# Shaping a minibinder against a probable RuBisCO transcriptional regulator

Let's begin with the starting design, a 69-residue minibinder with an N-terminal strand and two helices. The modelling could not settle where it sat on its target, a probable RuBisCO transcriptional regulator.

The target: MRSKLPPLNALRVFEVAARAGSYSAAARELNLTHGAVSRHITILEDWLGQPLFVRDGQSMVASGHARAFAREVSAAFDHIADAAERYGKSRHRKVIRVSAAATVAMRWLIPRLPLFTAICPDVDVRVSTTLTTDSALRGSFDLAIRREVPADGQYQAWPLFEERNTVIASPALIEQTAISSVEQLAAETWLTTESRPSDWERWTQAVGQPTLRASRTLRFDHFFVTLQAVVDGLGFGIGPFPTLDADCTAGRLQKPFPDLTSKGATYFALVPLDADKPVHMRAFVDWLRSSGEDDQSSKKK

The starting binder: TTTIITTITDEITDTISSVTQINKIIKKFTKKAKSKKTTTTKKKKLKKKIKALKKTNTTLIKDTITIIK

This is the structural model for those sequences.
Amino acid sequence: MRSKLPPLNALRVFEVAARAGSYSAAARELNLTHGAVSRHITILEDWLGQPLFVRDGQSMVASGHARAFAREVSAAFDHIADAAERYGKSRHRKVIRVSAAATVAMRWLIPRLPLFTAICPDVDVRVSTTLTTDSALRGSFDLAIRREVPADGQYQAWPLFEERNTVIASPALIEQTAISSVEQLAAETWLTTESRPSDWERWTQAVGQPTLRASRTLRFDHFFVTLQAVVDGLGFGIGPFPTLDADCTAGRLQKPFPDLTSKGATYFALVPLDADKPVHMRAFVDWLRSSGEDDQSSKKK
Amino acid sequence: TTTIITTITDEITDTISSVTQINKIIKKFTKKAKSKKTTTTKKKKLKKKIKALKKTNTTLIKDTITIIK
């Protein structure tokens, strides 16, 4: 059963006012008077039974909770706009909406997208990133790039590439500690990521050191944070390749033991089985697969 | 015309939580660096780690602002 929706015009005005930071800015963006904006905000506040804006000096500003609500509303409007675009006004446009984890999006997919654009210049590729592992249902997408294939059988899946994991550190830290053997890592700080709890264990097992333990461990919520901390010399991490090859080439990272690797994640392209697969969508999937195969090759590329 | 678009999904929230986590670690290391049981050599190592953590926080905030545009 659907709950009642708030007044939609008032909700739209609220989202703009919260995003723009003032009633006057919202009035200009919406081509409304300040009084009309104020009236819509009052209608929404009355409907909710809660204030959204509070006085700050001579102006009204959104509260912290209201800003969080506005972000949720903005995301919902984006979904509505995407659905409308697919159905009608922009159905002639060739749009591919890709959902991918932040690391693979930022470090693998987005840098390669110009190559696809050169092949298919009339296709808009829109990439959204998420740090949550599983809410495909939270947003519409045409294709997802994920580390796992959902067990529900609702997706066609293609492997893109397999990552190999190894120890990484900043060049300065490697020089400073003079690391030359795996056993020496026990005296160092190991950096870990909450969503990757087995990275160090898998690596130590794969390299024949299953009892090796850190003297110090620092744990971060997200891999992009752990990675930045490694780059900045806080400690040693486990990093995936080929995903981080560019960071090594740029001199931000080094692999003290480049031949000692463990099996990492396999990334998959996922397309809903019930989705239309027009020619440009199939071309994108083929391009993604080719790009993944090139990265897996040991041949010069 | 082709357009490449990046859509950010709650990157600000994740950055705020990460910065908060790092600040807790900085406080812990700062307290340990002030302890009388901590040697001069260990205090120097802790100060280097605190500097690295502060640099990481600055970069995370800067990168998030750049992504949001």

Every structure and binding verdict here came from computation, with no experiment behind it. A script chose replacements in the binder, and each candidate was compared with the best design so far, which I'll call the reference.

## 1. Q21→E

Once Q21→E was made, the predicted interaction was undermined. This put a negative charge on the first helix, but neither design had a reliable placement, so contacts could not explain the loss. The starting design stayed the reference.

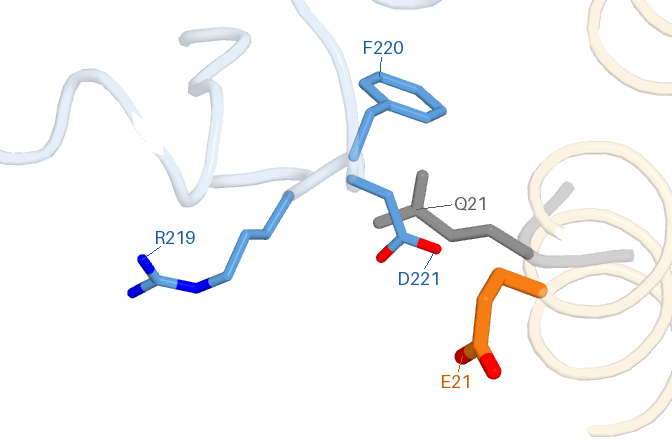
Q21→E, with the old side chain in gray, the new one in orange, and target R219, F220 and D221 in blue. The close-ups each come from a single predicted structure, whose polar contacts are dashed; only those that persist from model to model count as bonds in the text.

## 2. T13→D/S18→T

Binding was modelled for T13→D/S18→T, and the pair hurt it. The first helix gained an acid and a branched side chain. With the placement still uncertain, neither replacement could be singled out.

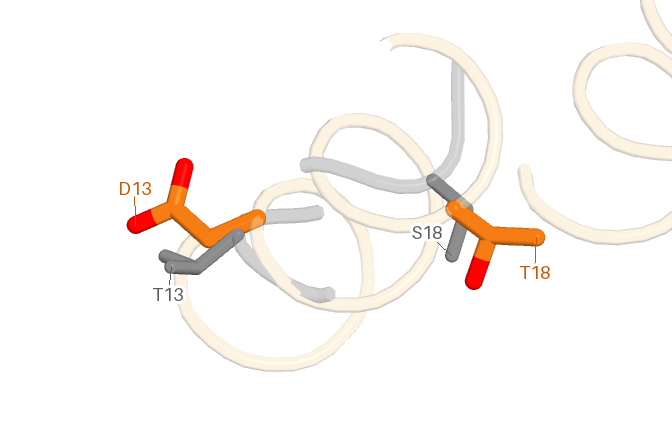
T13→D/S18→T, with the old binder overlaid on the new pose and no target residue near enough to draw.

## 3. S18→L

Here's what S18→L did: it lowered predicted affinity. A small hydroxyl group on the first helix gave way to hydrophobic bulk, with no dependable target partner for either.

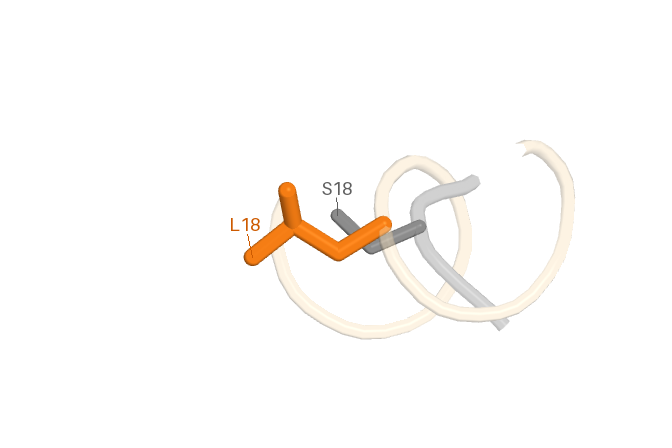
S18→L, with the old binder overlaid on the new pose and no target residue within drawing range.

## 4. S18→P

Where S18→P was made, computed affinity slipped. Proline lacks the backbone hydrogen that helices use for bonding, so it may have disturbed the helix. That would not explain leucine's loss, though, and no trustworthy contacts offered a shared reason.

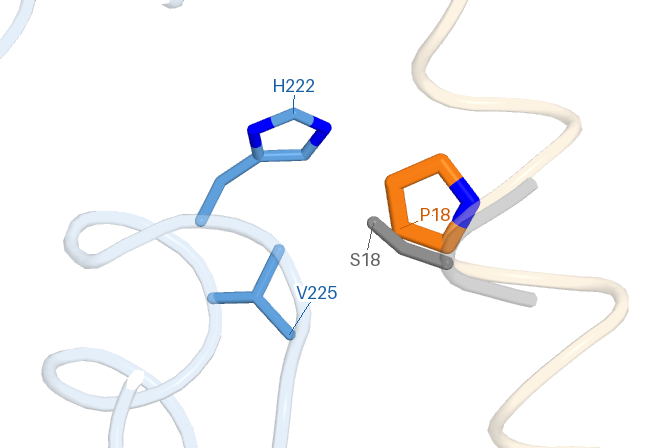
S18→P beside target H222 and V225.

## 5. A52→E

For A52→E, the predicted call was worse. On the second helix, a methyl group became a longer, acidic side chain, and the binder still had no settled position.

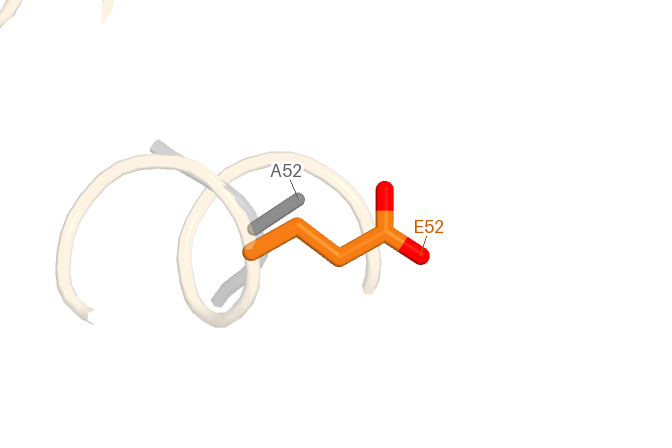
A52→E, with the old binder overlaid on the new pose and no target residue close enough to show.

## 6. A52→K

As far as modelled binding went, A52→K was detrimental. Both charges had now lost to alanine, suggesting a preference for something small or nonpolar, although the geometry was too uncertain to confirm it.

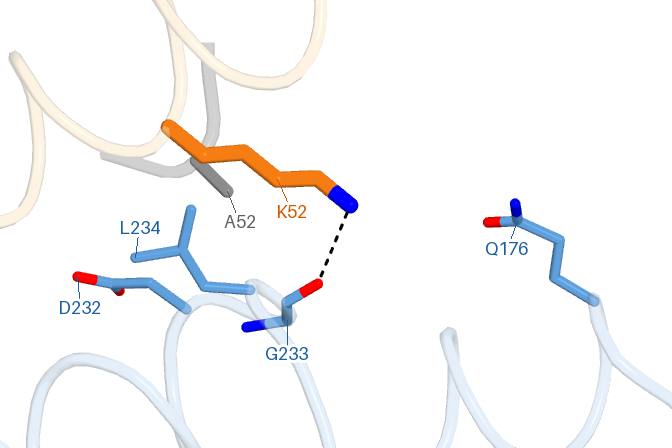
A52→K with target Q176, D232, G233 and L234.

## 7. I22→F/L60→F

Once I22→F/L60→F was introduced, the computed interaction weakened. Each helix traded an aliphatic side chain for an aromatic ring. The extra hydrophobic surface produced no definite docking, and the two effects could not be separated.

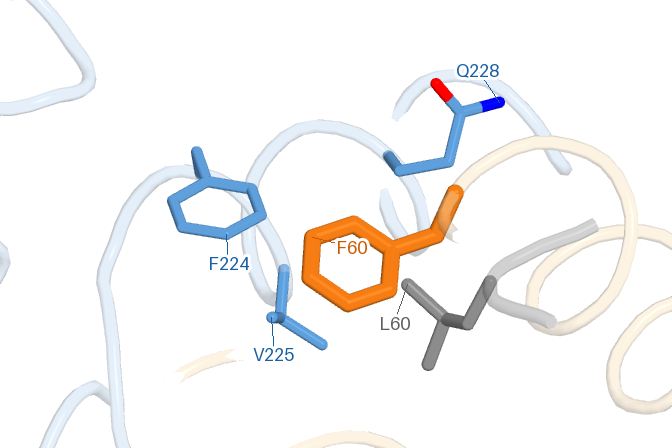
L60→F with target F224, V225 and Q228.

## 8. I4→R

Next came I4→R, which hurt predicted binding. The strand exchanged a branched hydrophobic residue, well suited to strands, for a long cation. No reliable contacts accounted for the result, and our reference remained the starting design.

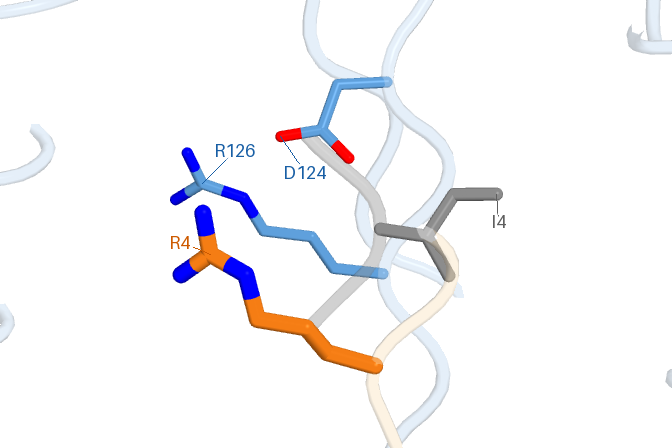
I4→R with target D124 and R126, the old binder overlaid on the new pose.

## 9. K48→Y

What did K48→Y do? It raised predicted affinity. The binder now had a defined position, with Y48, on the second helix, resting against target G233 and hydrogen-bonding to its backbone. Glycine leaves its backbone accessible, which plausibly suited a flat ring tipped with a hydroxyl. This candidate became the reference.

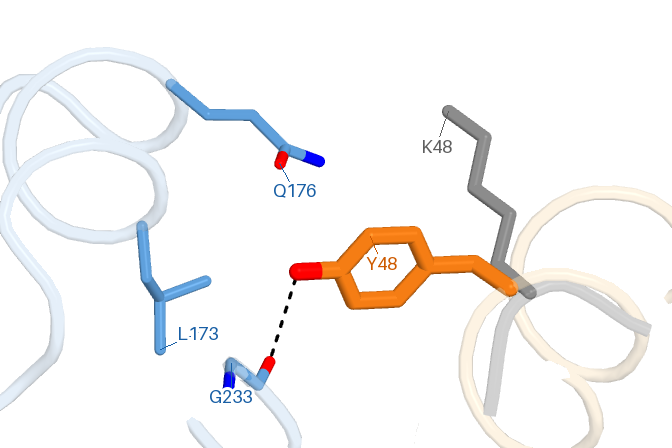
K48→Y with target L173, Q176 and G233.

## 10. Y48→F/A52→D

With Y48→F/A52→D, computed affinity fell sharply. Phenylalanine removed the hydroxyl that had reached target G233, while aspartate put charge where alanine had touched target L234. The binder's placement became uncertain again. Either replacement could have been responsible, and neither was kept.

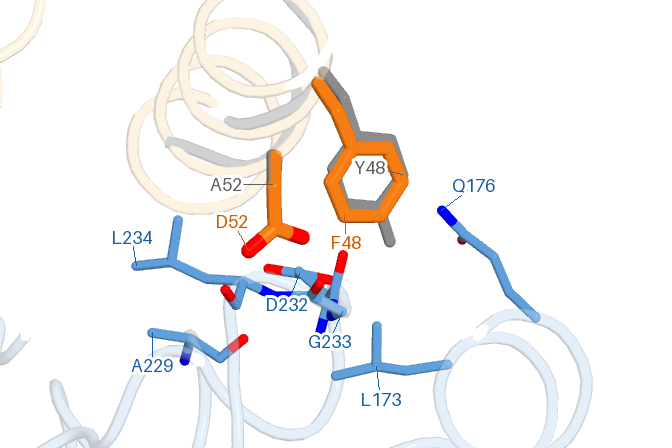
Y48→F/A52→D overlaid on the earlier pose, with target L173, Q176, A229, D232, G233 and L234.

## 11. E11→Y

For E11→Y, the predicted call was better. On the first helix, glutamate had found no consistent partner, whereas tyrosine lay against target F224. That aromatic contact apparently outweighed losses at the binder's N-terminus, where T1 and T3 gave up backbone hydrogen bonds with target V125, and T2 left target L113. The reference now carried Y11 and Y48.

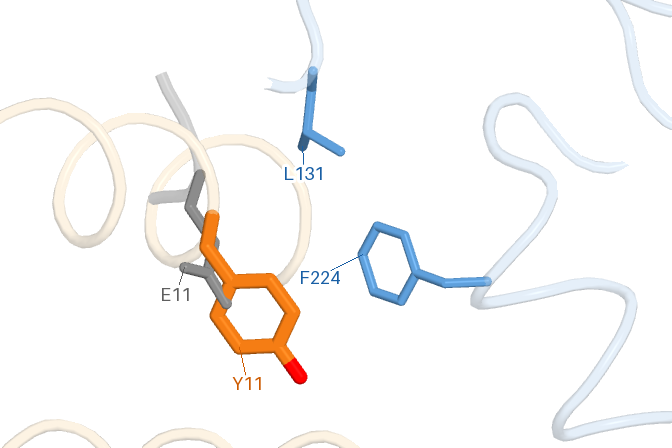
E11→Y with target L131 and F224.

## 12. A52→K/T59→Y

For modelled binding, A52→K/T59→Y was severely detrimental. These second-helix positions had touched target L234 and Q228 respectively, and afterwards the binder could not be placed reliably. Lysine had already lost on its own at position 52, making it a suspect, but the bulky tyrosine may have contributed too.

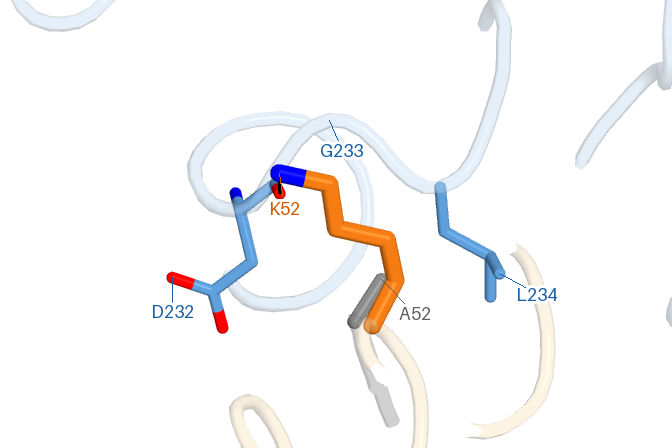
A52→K with target D232, G233 and L234.

## 13. F29→L/Y48→H

Once F29→L/Y48→H was made, the predicted interaction was badly undermined. On the first helix, leucine did not maintain phenylalanine's contact with target L218. Histidine only grazed target Q176 and G233, without tyrosine's hydrogen bond. Both shorter side chains may have lacked reach, but their shares of the loss were unresolved.

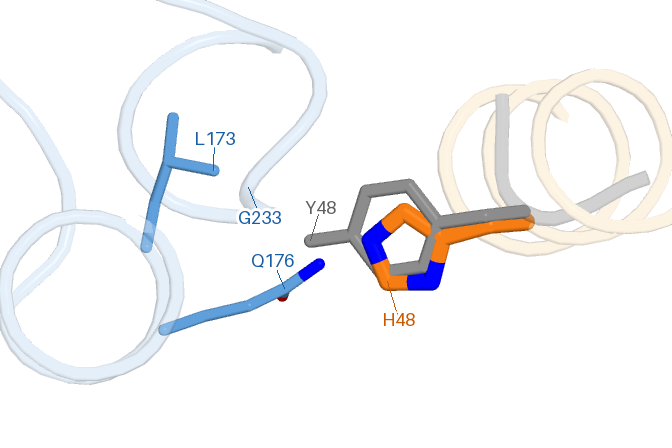
Y48→H with target L173, Q176 and G233.

## 14. I25→K

Binding was computed for I25→K, which hurt it greatly. This first-helix isoleucine had only brushed target F220, while lysine leaned on that ring and hydrogen-bonded to the backbone of target R219. Binder Q21 switched its hydrogen bond from target R219 to D221, and binder I5 and D10 gained contacts with target V127 and L131.

Those gains did not explain the loss. Perhaps placing a charge beside a hydrophobic patch cost more than they returned.

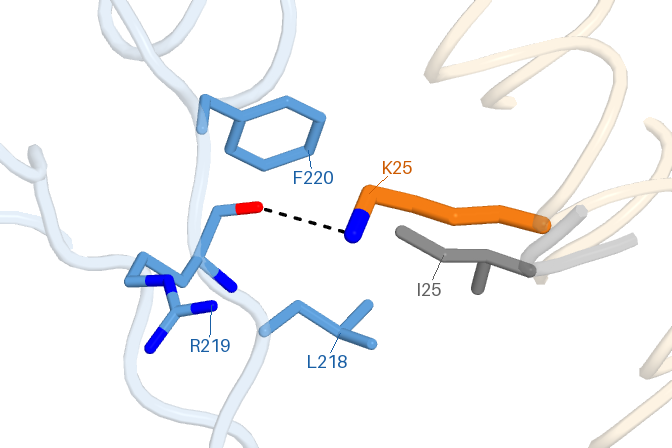
I25→K with target L218, R219 and F220.

## 15. Y48→K

Here's what the reversal Y48→K did: it lowered expected affinity. Lysine touched target Q176 in place of G233, the binder shifted, and its L53 lost contact with target F220. I read this as support for tyrosine helping to position the second helix. The reference kept Y48.

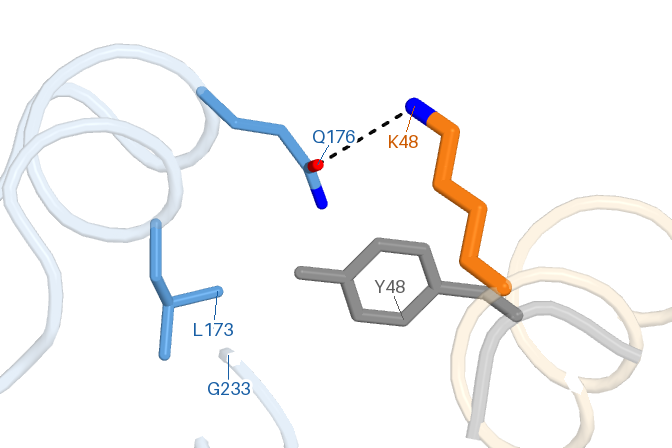
Y48→K with target L173, Q176 and G233.

## 16. T7→D/Q21→K

Where T7→D/Q21→K was made, predicted affinity climbed. Binder Q21 had touched target F220 and hydrogen-bonded to the backbone of R219, whereas lysine formed a salt bridge with target D221. In the binder's loop, T7 had skimmed target S128 through T130, and D7 skimmed only T129.

The charge pairing seemed the likelier contributor, and fitted the earlier loss with glutamate at position 21, but neither replacement was tested alone. Both entered the reference.

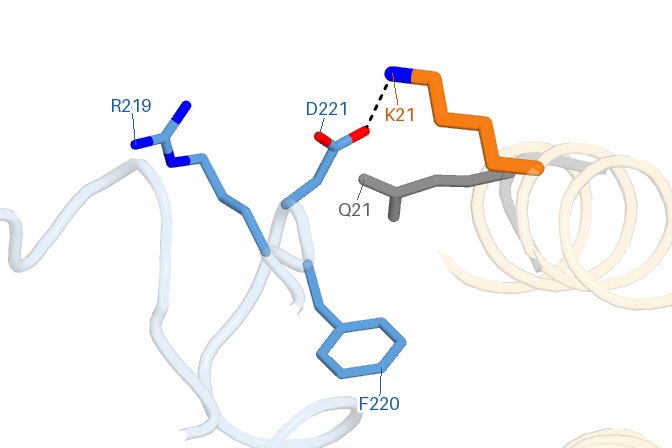
Q21→K with target R219, F220 and D221.

## 17. I5→T

As far as predicted binding went, I5→T was about neutral. In the binder's strand, isoleucine had rested on target R126 and made backbone hydrogen bonds with V127 and S128. Threonine lost that packing and paired with target V125 and V127. Binder T2, I4 and D7 gained contacts with target T117, L113 and V127 respectively, possibly compensating. The reference kept I5.

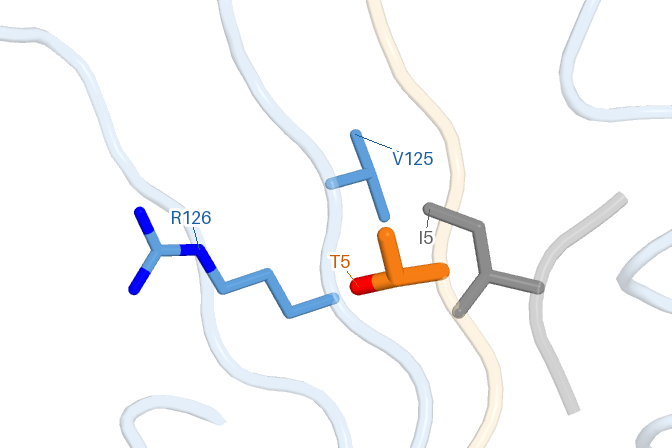
I5→T with target V125 and R126, the old binder overlaid on the new pose.

## What this target wants

The best design carried T7→D/E11→Y/Q21→K/K48→Y, had a well-defined modelled interface, and was predicted to bind far better than the start.

Its sequence: TTTIITDITDYITDTISSVTKINKIIKKFTKKAKSKKTTTTKKKKLKYKIKALKKTNTTLIKDTITIIK

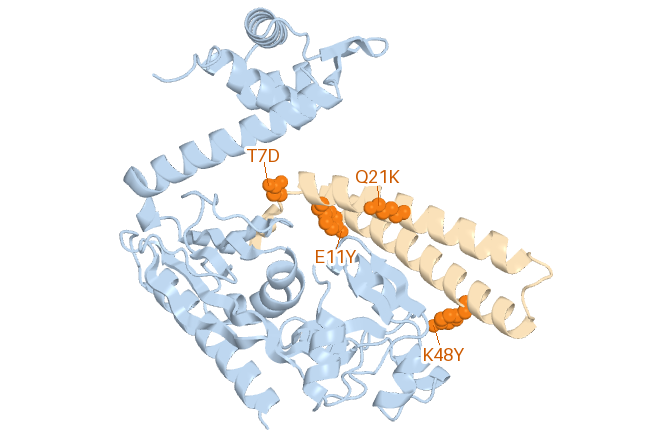
The final complex, with the target pale blue, the binder pale orange and side chains differing from the start as orange spheres.

So what should you take away? The predictions favored tyrosine at two binder positions, each supported by a single replacement. Y48 offered a ring and a hydrogen bond to target G233, while Y11 covered target L131 and F224.

They also favored a nonpolar middle. Binder I22, F29, A52, L53 and L60 met a surface including target L218, F220, F224, V225 and L234. Along the binder's strand, T3 and I5 made backbone hydrogen bonds with target V125, V127 and S128, and position 5 accepted either isoleucine or threonine.

The favored design paired binder K21 and K55 with target D221 and D232, though K55 was never varied. Binder K42 and K49 remained near the like-charged target R216, an untested possible weakness.

Finally, the predictions argued against charge at binder positions 4, 25 and 52, an acid at 21, and leucine or proline in place of the small S18. Shrinking F29 and enlarging I22, T59 or L60 also fared worse, though only in paired replacements. Overall, they favored keeping the hydrophobic face intact, both tyrosines in place, and positive charge next to the target's acids.